User: The surface to be covered on this target is awkward because it is mixed. A greasy patch of proline, aromatic and alanine side chains lies beside acids, a lysine and several histidines, so a binder has to fill the patch without stranding charges. The target is a class II aldolase/adducin N-terminal domain-containing protein from Methanobacteriaceae, and the binder is a 65-residue minibinder.
Target sequence: MNNEIIEDIVNTAHHIYDKDMIIGKAGNISIMDGDYIYITASGTDFKSLCYEDIIKVKIEDLSYTTNDDKKPSMETTLHTEIYKKRDDIKSVVHVHSPYATAFAFSNKRLIRLEGFGEITSEYIEEVDYYPPGSKKLADNASNMLKNEDAVLLKDHGVICVGKNIDEATLLCEYIEGIAKTQYITHVLNL
Starting binder sequence: SKEEALAKLDRFMDTFFEENPATGTWSPTPYQRDAIFAFGEHGLGLTREEVEAAMAAHKAALEAQ

Modelled complex:
Amino acid sequence: MNNEIIEDIVNTAHHIYDKDMIIGKAGNISIMDGDYIYITASGTDFKSLCYEDIIKVKIEDLSYTTNDDKKPSMETTLHTEIYKKRDDIKSVVHVHSPYATAFAFSNKRLIRLEGFGEITSEYIEEVDYYPPGSKKLADNASNMLKNEDAVLLKDHGVICVGKNIDEATLLCEYIEGIAKTQYITHVLNL
Amino acid sequence: SKEEALAKLDRFMDTFFEENPATGTWSPTPYQRDAIFAFGEHGLGLTREEVEAAMAAHKAALEAQ
């Protein structure tokens, strides 16, 4: 077990909770280390998440061991499929940040603003709705994330990737910030 | 329809409200509450009173479980 990786995930989960970007059991975070990922356990609360809530999973076959009955996140396959398709990232962060998630529930597209790398398209891309934990969600989201570092999941939430956990987390914060800015701009123009 | 808008708001609120049987507590933070009103009023076209009623009903339904 890599204690530094586990500590980084735990501290990030508490940080994300403190910023109101995740509620209860609704998010998941992973860091890749060689042939493994360290990922948050299913059914854990980011407010109280501790060392025992981080599970080491082998990317190839999804095998893991625990001293209890905890299971890795329902989205473990989504995380591993992303890592298999991108060799330049080491962290995946999934949140339900309120304003970005509101865009994912709406008919409005989230417009890409400056401060987010090279602008390759007008909108933050959206993955069609698929049931949480499903193979279809994992396949479709990971395919889109080949060429995107952040996507919205329709009627669900947000996924961000990064070369490390800090960059993936900052990207999640950026996406929430531009979502809130665009809401405020909409209201100002009424 | 209003019925469809209220159903969508309810699904949206599900993403933010903690289901913790041990605490029994269900309350959005001020930031989360602002986003619920923003989505309900400007995303779904509901009135502020309709959003407030939907939040109260959502809380009551969870507490009845």
How does the starting design meet that surface?

Advisor: Mostly with two helices. On helix 1, the binder's Phe12 lies against the target's Thr101, Ala102 and Phe105, Phe16 covers Ile23 and Pro98, and Lys8 and Arg11 form salt bridges with Asp155. On helix 2, the binder's Tyr31 spans Asp20, Pro98, Tyr99, Glu176 and Lys180 and hydrogen-bonds to Glu176, Ala35 sits on Pro98 and Tyr99, and Phe39 fills a spot between Ala102, Phe105 and Ser106. Structures and outcomes here are all computational predictions; no assay stands behind them.

User: Take that design as the baseline. What does F12M plus A35K do, with one mutation on each helix?

Advisor: This variant is strongly disfavored by the calculation, and the baseline stands. Phe12 and Ala35 both touch the greasy patch, but with Met12 and Lys35 the model can no longer place the binder reliably. A likely reason is that lysine brings length and charge to a spot where a small alanine lay against Pro98 and Tyr99. The loss of the Phe12 ring may matter too, and the pair can't be separated.

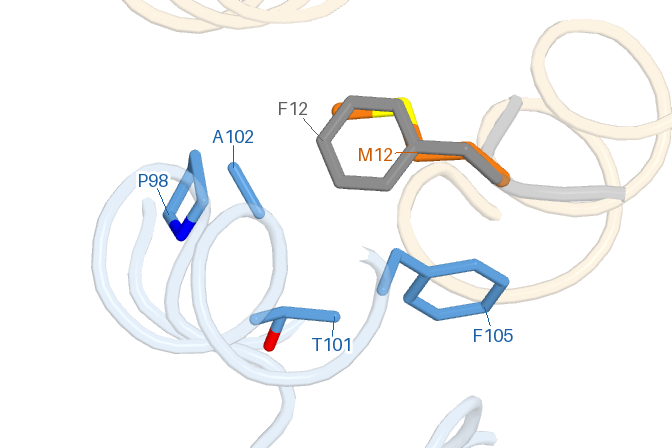
Close-up of F12M, laid onto the earlier design's pose, with the old side chain in gray, the new one in orange and the target's Thr101, Pro98, Ala102 and Phe105 in blue. These views use one predicted model apiece and draw its polar contacts as dashes; some don't hold up in repeat predictions, and the text doesn't count them.

User: What about E18D plus D34M, at the edge of the interface?

Advisor: Affinity is expected to fall sharply, so the baseline is unchanged. In the baseline, the binder's Glu18 only grazes the target's Tyr17 and Ile23, and Asp34 only grazes Tyr99. The variant has no dependable pose, and such light contacts don't explain so large a penalty.

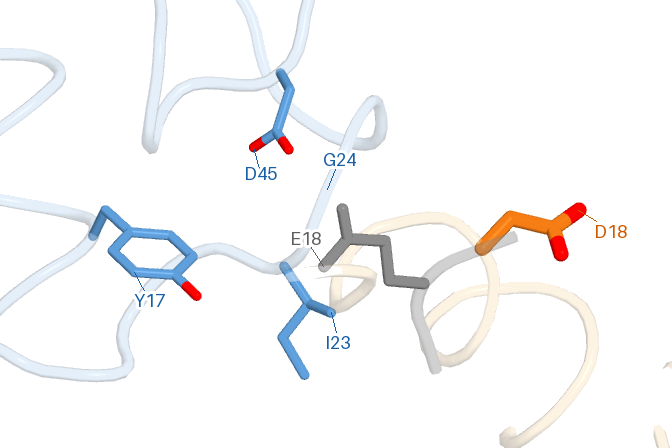
Close-up of E18D, laid onto the earlier design's pose, with the target's Tyr17, Ile23, Gly24 and Asp45.

User: Next, A22E plus F39L: a loop residue and the helix 2 residue facing Ala102, Phe105 and Ser106.

Advisor: The calculation favors this one, and it becomes the new baseline. Leu39 keeps all three of Phe39's contacts, which suggests that a smaller greasy side chain still suits the spot. Residue 22 has no steady contact with the target as either alanine or glutamate. Elsewhere, the binder's Lys8 loses a hydrogen bond to the backbone of Phe105 and comes near the target's Lys154, a like charge. The gain belongs to the pair, since neither mutation is tested alone.

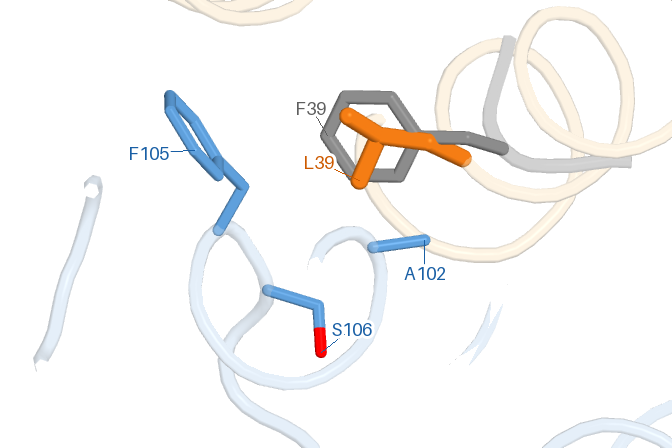
Close-up of F39L with the target's Ala102, Phe105 and Ser106.

User: From that baseline, how does E22Y plus Y31H fare?

Advisor: It is strongly disfavored, so Glu22 and Tyr31 stay. His31 still reaches Asp20, Pro98 and Tyr99 and keeps the hydrogen bond to Glu176, but it no longer packs against Glu176 or Lys180. Histidine's smaller ring probably covers less of the surface than tyrosine's. Tyr22, like Glu22, makes no steady contact.

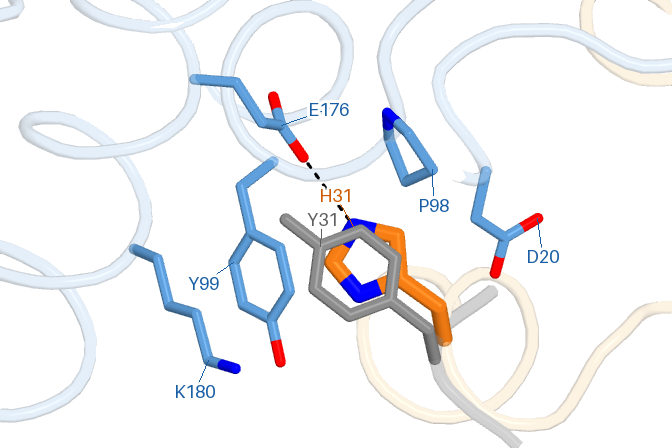
Close-up of Y31H with the target's Asp20, Pro98, Tyr99, Glu176 and Lys180.

User: And T29S plus A35L, which trims one side chain and enlarges another?

Advisor: Predicted affinity drops heavily, and the baseline holds. Leu35 still lies on Pro98 and Tyr99, yet the whole pose shifts. The binder's Thr15 leaves His96, Tyr31 loses both its hydrogen bond to Glu176 and its packing there, and Ser29 loses Thr29's contact with Asp20. A new backbone-to-backbone hydrogen bond between the binder's Gly43 and the target's Asn107 doesn't make up for this. The bulk of leucine may be what pushes the helix out of place, though T29S could contribute.

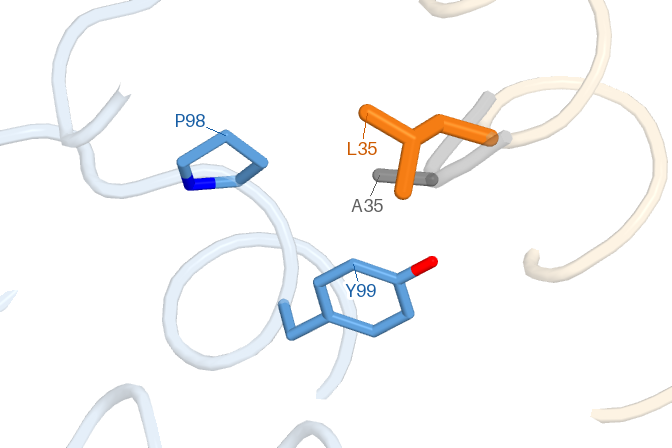
Close-up of A35L with the target's Pro98 and Tyr99.

User: Does K8L plus L39Q do any better, with one charge removed and one polar group added?

Advisor: No, the calculation disfavors it strongly, and both original residues remain. Lys8 had a salt bridge with Asp155, while Leu39 had the greasy spot between Ala102, Phe105 and Ser106. With both replaced, no trustworthy pose emerges. The two swaps plausibly mismatch their surroundings, a greasy group facing an acid and a polar one facing a greasy patch, but their shares are unknown.

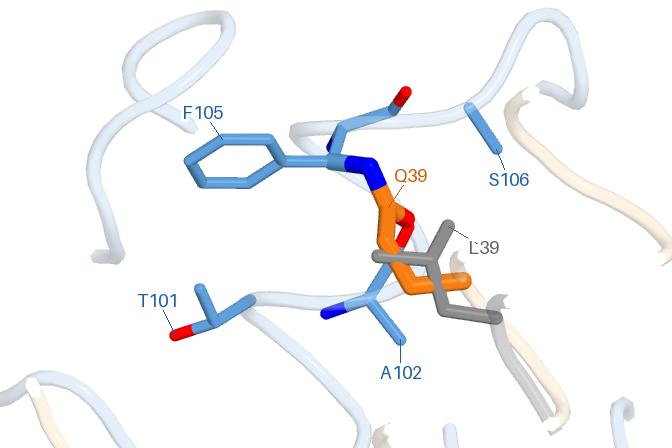
Close-up of L39Q with the target's Thr101, Ala102, Phe105 and Ser106.

User: What happens with F17Y plus E19R, just past the end of helix 1?

Advisor: This variant is expected to enhance affinity, and it replaces the baseline. The reason is not obvious at the mutated positions: the binder's Tyr17 touches Ile23 more lightly than Phe17 did, and Arg19, like Glu19, has no steady contact. The visible gain is next door, where the binder's Glu18 now packs on the target's Tyr17 and hydrogen-bonds to it. That may help, but the contacts give only a partial account.

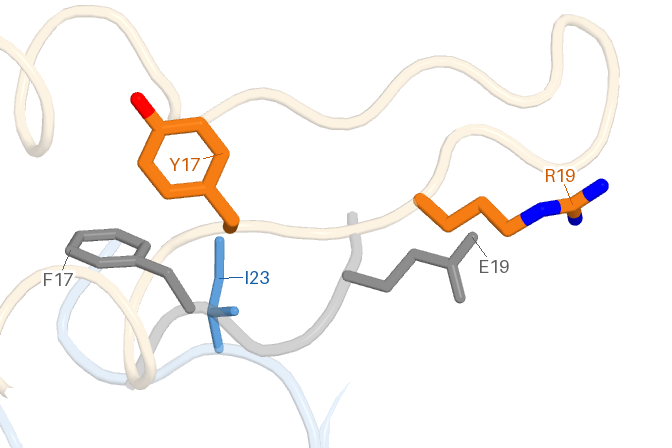
Close-up of F17Y and E19R with the target's Ile23.

User: Now Y17F plus D34V, returning residue 17 to phenylalanine and changing helix 2.

Advisor: The verdict is strongly unfavorable, so Tyr17 and Asp34 are kept. Phe17 still only brushes Ile23, and Val34 only brushes Tyr99, much as before. Thr29 loses a hydrogen bond to Asp20, while Arg11 gains packing on Asp155. These small changes don't explain the size of the loss.

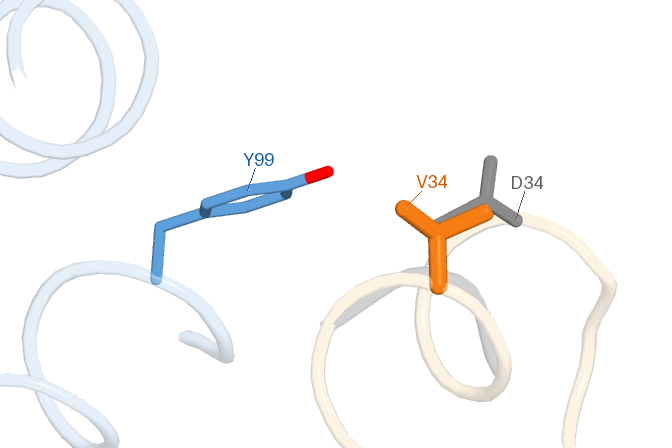
Close-up of D34V with the target's Tyr99.

User: How about E18Y plus Y31V, which moves an aromatic ring from one position to another?

Advisor: It is disfavored, though less severely than many of the variants above, and the baseline stays. Val31 keeps Pro98 and Tyr99 but gives up Asp20, Glu176 and Lys180, along with the hydrogen bond to Glu176. Valine is probably too short and too greasy to serve the polar side of this site. Tyr18 moves away from the target's Asp45, a like charge for Glu18, but it loses the contacts with Tyr17 and Ile23 and only skims Lys47. Asp34 picks up a hydrogen bond to Tyr99, which isn't enough to compensate.

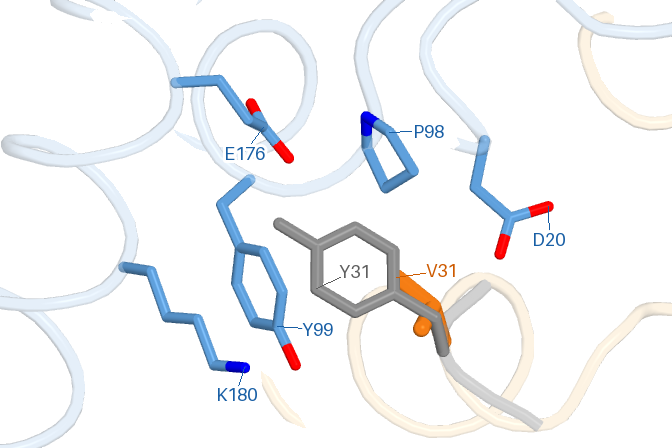
Close-up of Y31V, from the variant with E18Y, with the target's Asp20, Pro98, Tyr99, Glu176 and Lys180.

User: Y31V again, this time with L39I?

Advisor: That pairing is expected to reduce affinity severely, and nothing is carried forward. Here the model loses its grip on the pose altogether. Losing tyrosine's reach and polar group fits the previous result at position 31. Leucine and isoleucine are equally greasy, so a difference in shape is the only simple reason to suspect L39I, and its share is unresolved.

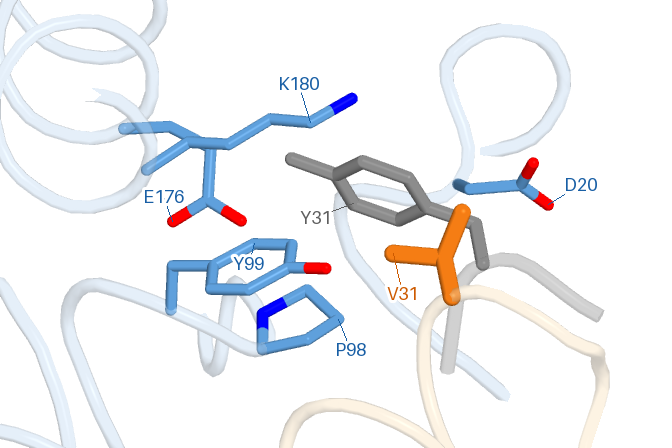
Close-up of Y31V, from the variant with L39I, with the target's Asp20, Pro98, Tyr99, Glu176 and Lys180.

User: What does F16Q plus Y17F do near the end of helix 1?

Advisor: The calculation favors it, and this variant becomes the baseline. Gln16 still packs on Pro98, as Phe16 did, and its side chain adds a hydrogen bond to the backbone of His96. Around it, Phe12 and Gln32 gain packing on Pro98, and Thr15 gains a hydrogen bond to His96. The price is Thr29's contact with Asp20 and Glu18's packing on the target's Tyr17. A side chain that can both pack and hydrogen-bond seems to suit this mixed spot, while Phe17 touches Ile23 as lightly as Tyr17 did.

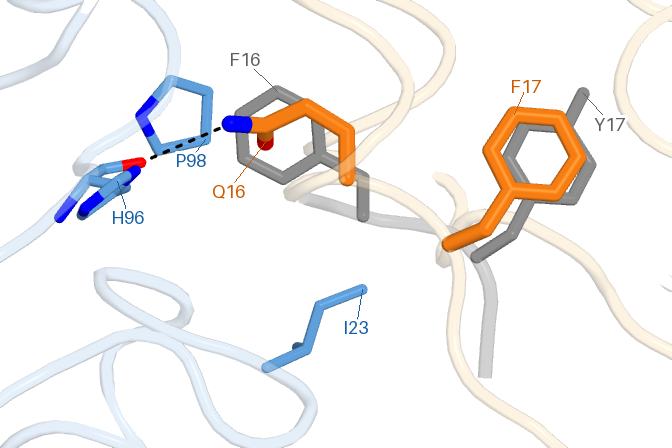
Close-up of F16Q and Y17F with the target's Ile23, His96 and Pro98.

User: Then R11D plus E18Q, which alters two charged residues?

Advisor: Predicted affinity falls steeply, and the baseline is retained. Arg11 packed on Tyr129 and hydrogen-bonded to the backbone of Asp155; Asp11 loses both and rests on Phe105 instead. Placing an acid in a region that holds Asp155 is probably unfavorable. Gln18 also loses Glu18's hydrogen bond to the target's Tyr17, so the blame may be shared.

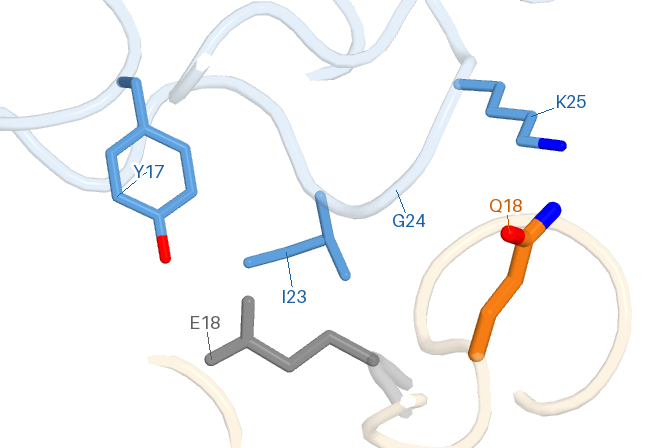
Close-up of E18Q with the target's Tyr17, Ile23, Gly24 and Lys25.

User: K8L plus Q16F, making helix 1 greasier?

Advisor: It is disfavored, by a plain rather than a drastic margin, so Lys8 and Gln16 stay. Leu8 packs on Phe105 but gives up the salt bridge with Asp155, and Phe16 keeps Pro98 but cannot make the hydrogen bond to His96. Thr15 also loses His96, and Phe12 loses Pro98. The added greasy contact apparently doesn't repay the lost polar ones.

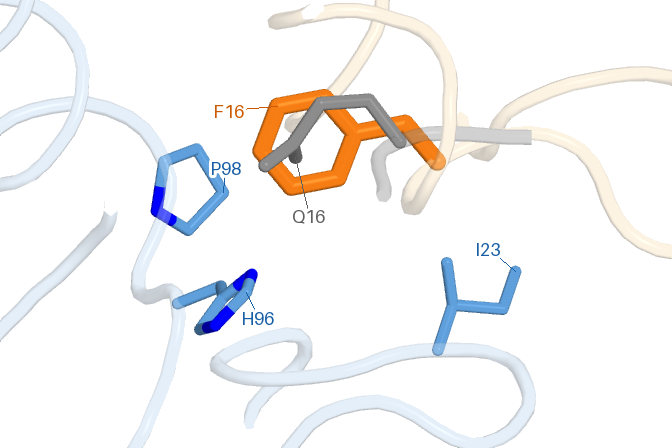
Close-up of Q16F with the target's Ile23, His96 and Pro98.

User: F12M plus Y31R?

Advisor: The calculation disfavors this strongly, and the baseline remains. Both aromatic rings go, and with them any reliable pose. Arg31 could in principle pair with Glu176, but it would also face Lys180, a like charge. Which mutation does more harm can't be told.

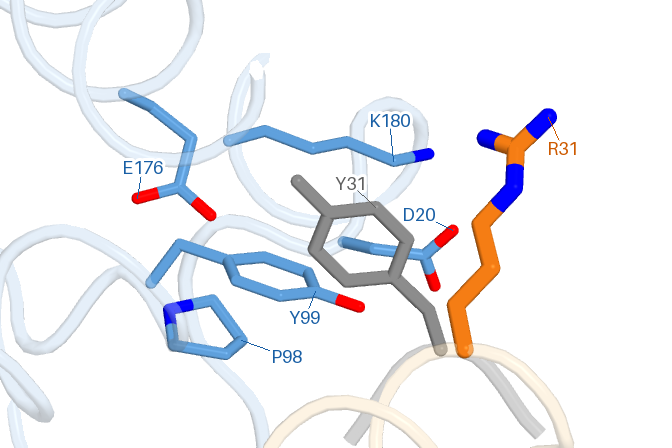
Close-up of Y31R, laid onto the earlier design's pose, with the target's Asp20, Pro98, Tyr99, Glu176 and Lys180.

User: And Y31S plus L44N, both on helix 2?

Advisor: A large loss of affinity is expected, and the baseline is kept. Ser31 is polar but far too small to span what Tyr31 covers, which is the likelier problem, since Leu44 only skims Phe105. The model again finds no dependable pose.

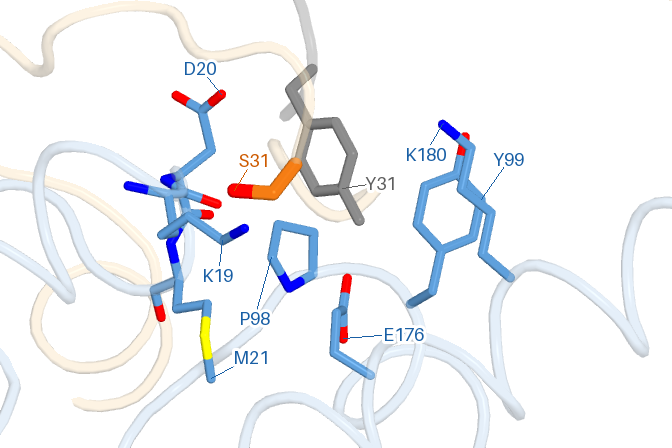
Close-up of Y31S, laid onto the earlier design's pose, with the target's Lys19, Asp20, Met21, Pro98, Tyr99, Glu176 and Lys180.

User: Which design is the overall best, then?

Advisor: It is the baseline set by F16Q plus Y17F. Relative to the start it carries F16Q, E19R, A22E and F39L, with residue 17 back to phenylalanine, and the calculation favors it strongly over the starting design.
Final binder sequence: SKEEALAKLDRFMDTQFERNPETGTWSPTPYQRDAIFALGEHGLGLTREEVEAAMAAHKAALEAQ

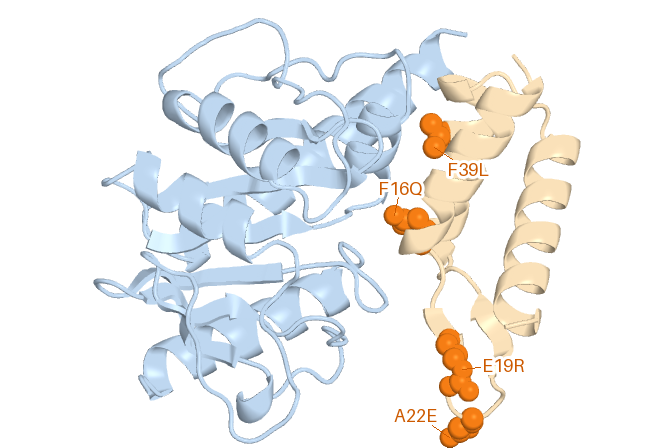
The whole final complex, with the target in pale blue, the binder in pale orange and the side chains that differ from the start as orange spheres.

User: What does this target want from a binder?

Advisor: The predictions favor a large aromatic with a polar tip at position 31: tyrosine bridges Pro98 and Tyr99 to Asp20, Glu176 and Lys180, and every variant with histidine, valine, arginine or serine there does worse, though always alongside a second mutation. Position 39 wants a greasy side chain against Ala102, Phe105 and Ser106. Leucine does well there, while glutamine and isoleucine appear only in failing pairs. Phenylalanine at 12 looks worth keeping, and so does a small residue at 35, where lysine and leucine both come with heavy losses.

On the polar side, the predictions favor a basic residue at 8 and at 11, near Asp155, and glutamine at 16, which joins packing on Pro98 to a hydrogen bond with His96. Glutamate at 18 is best left alone, as aspartate, tyrosine and glutamine all appear in weaker variants. Position 17 tolerates phenylalanine or tyrosine. What to avoid is a greasy residue that costs a salt bridge, an acid near Asp155, or bulk where helix 2 lies close to Pro98 and Tyr99. Because the mutations come in pairs, these remain leanings rather than isolated effects.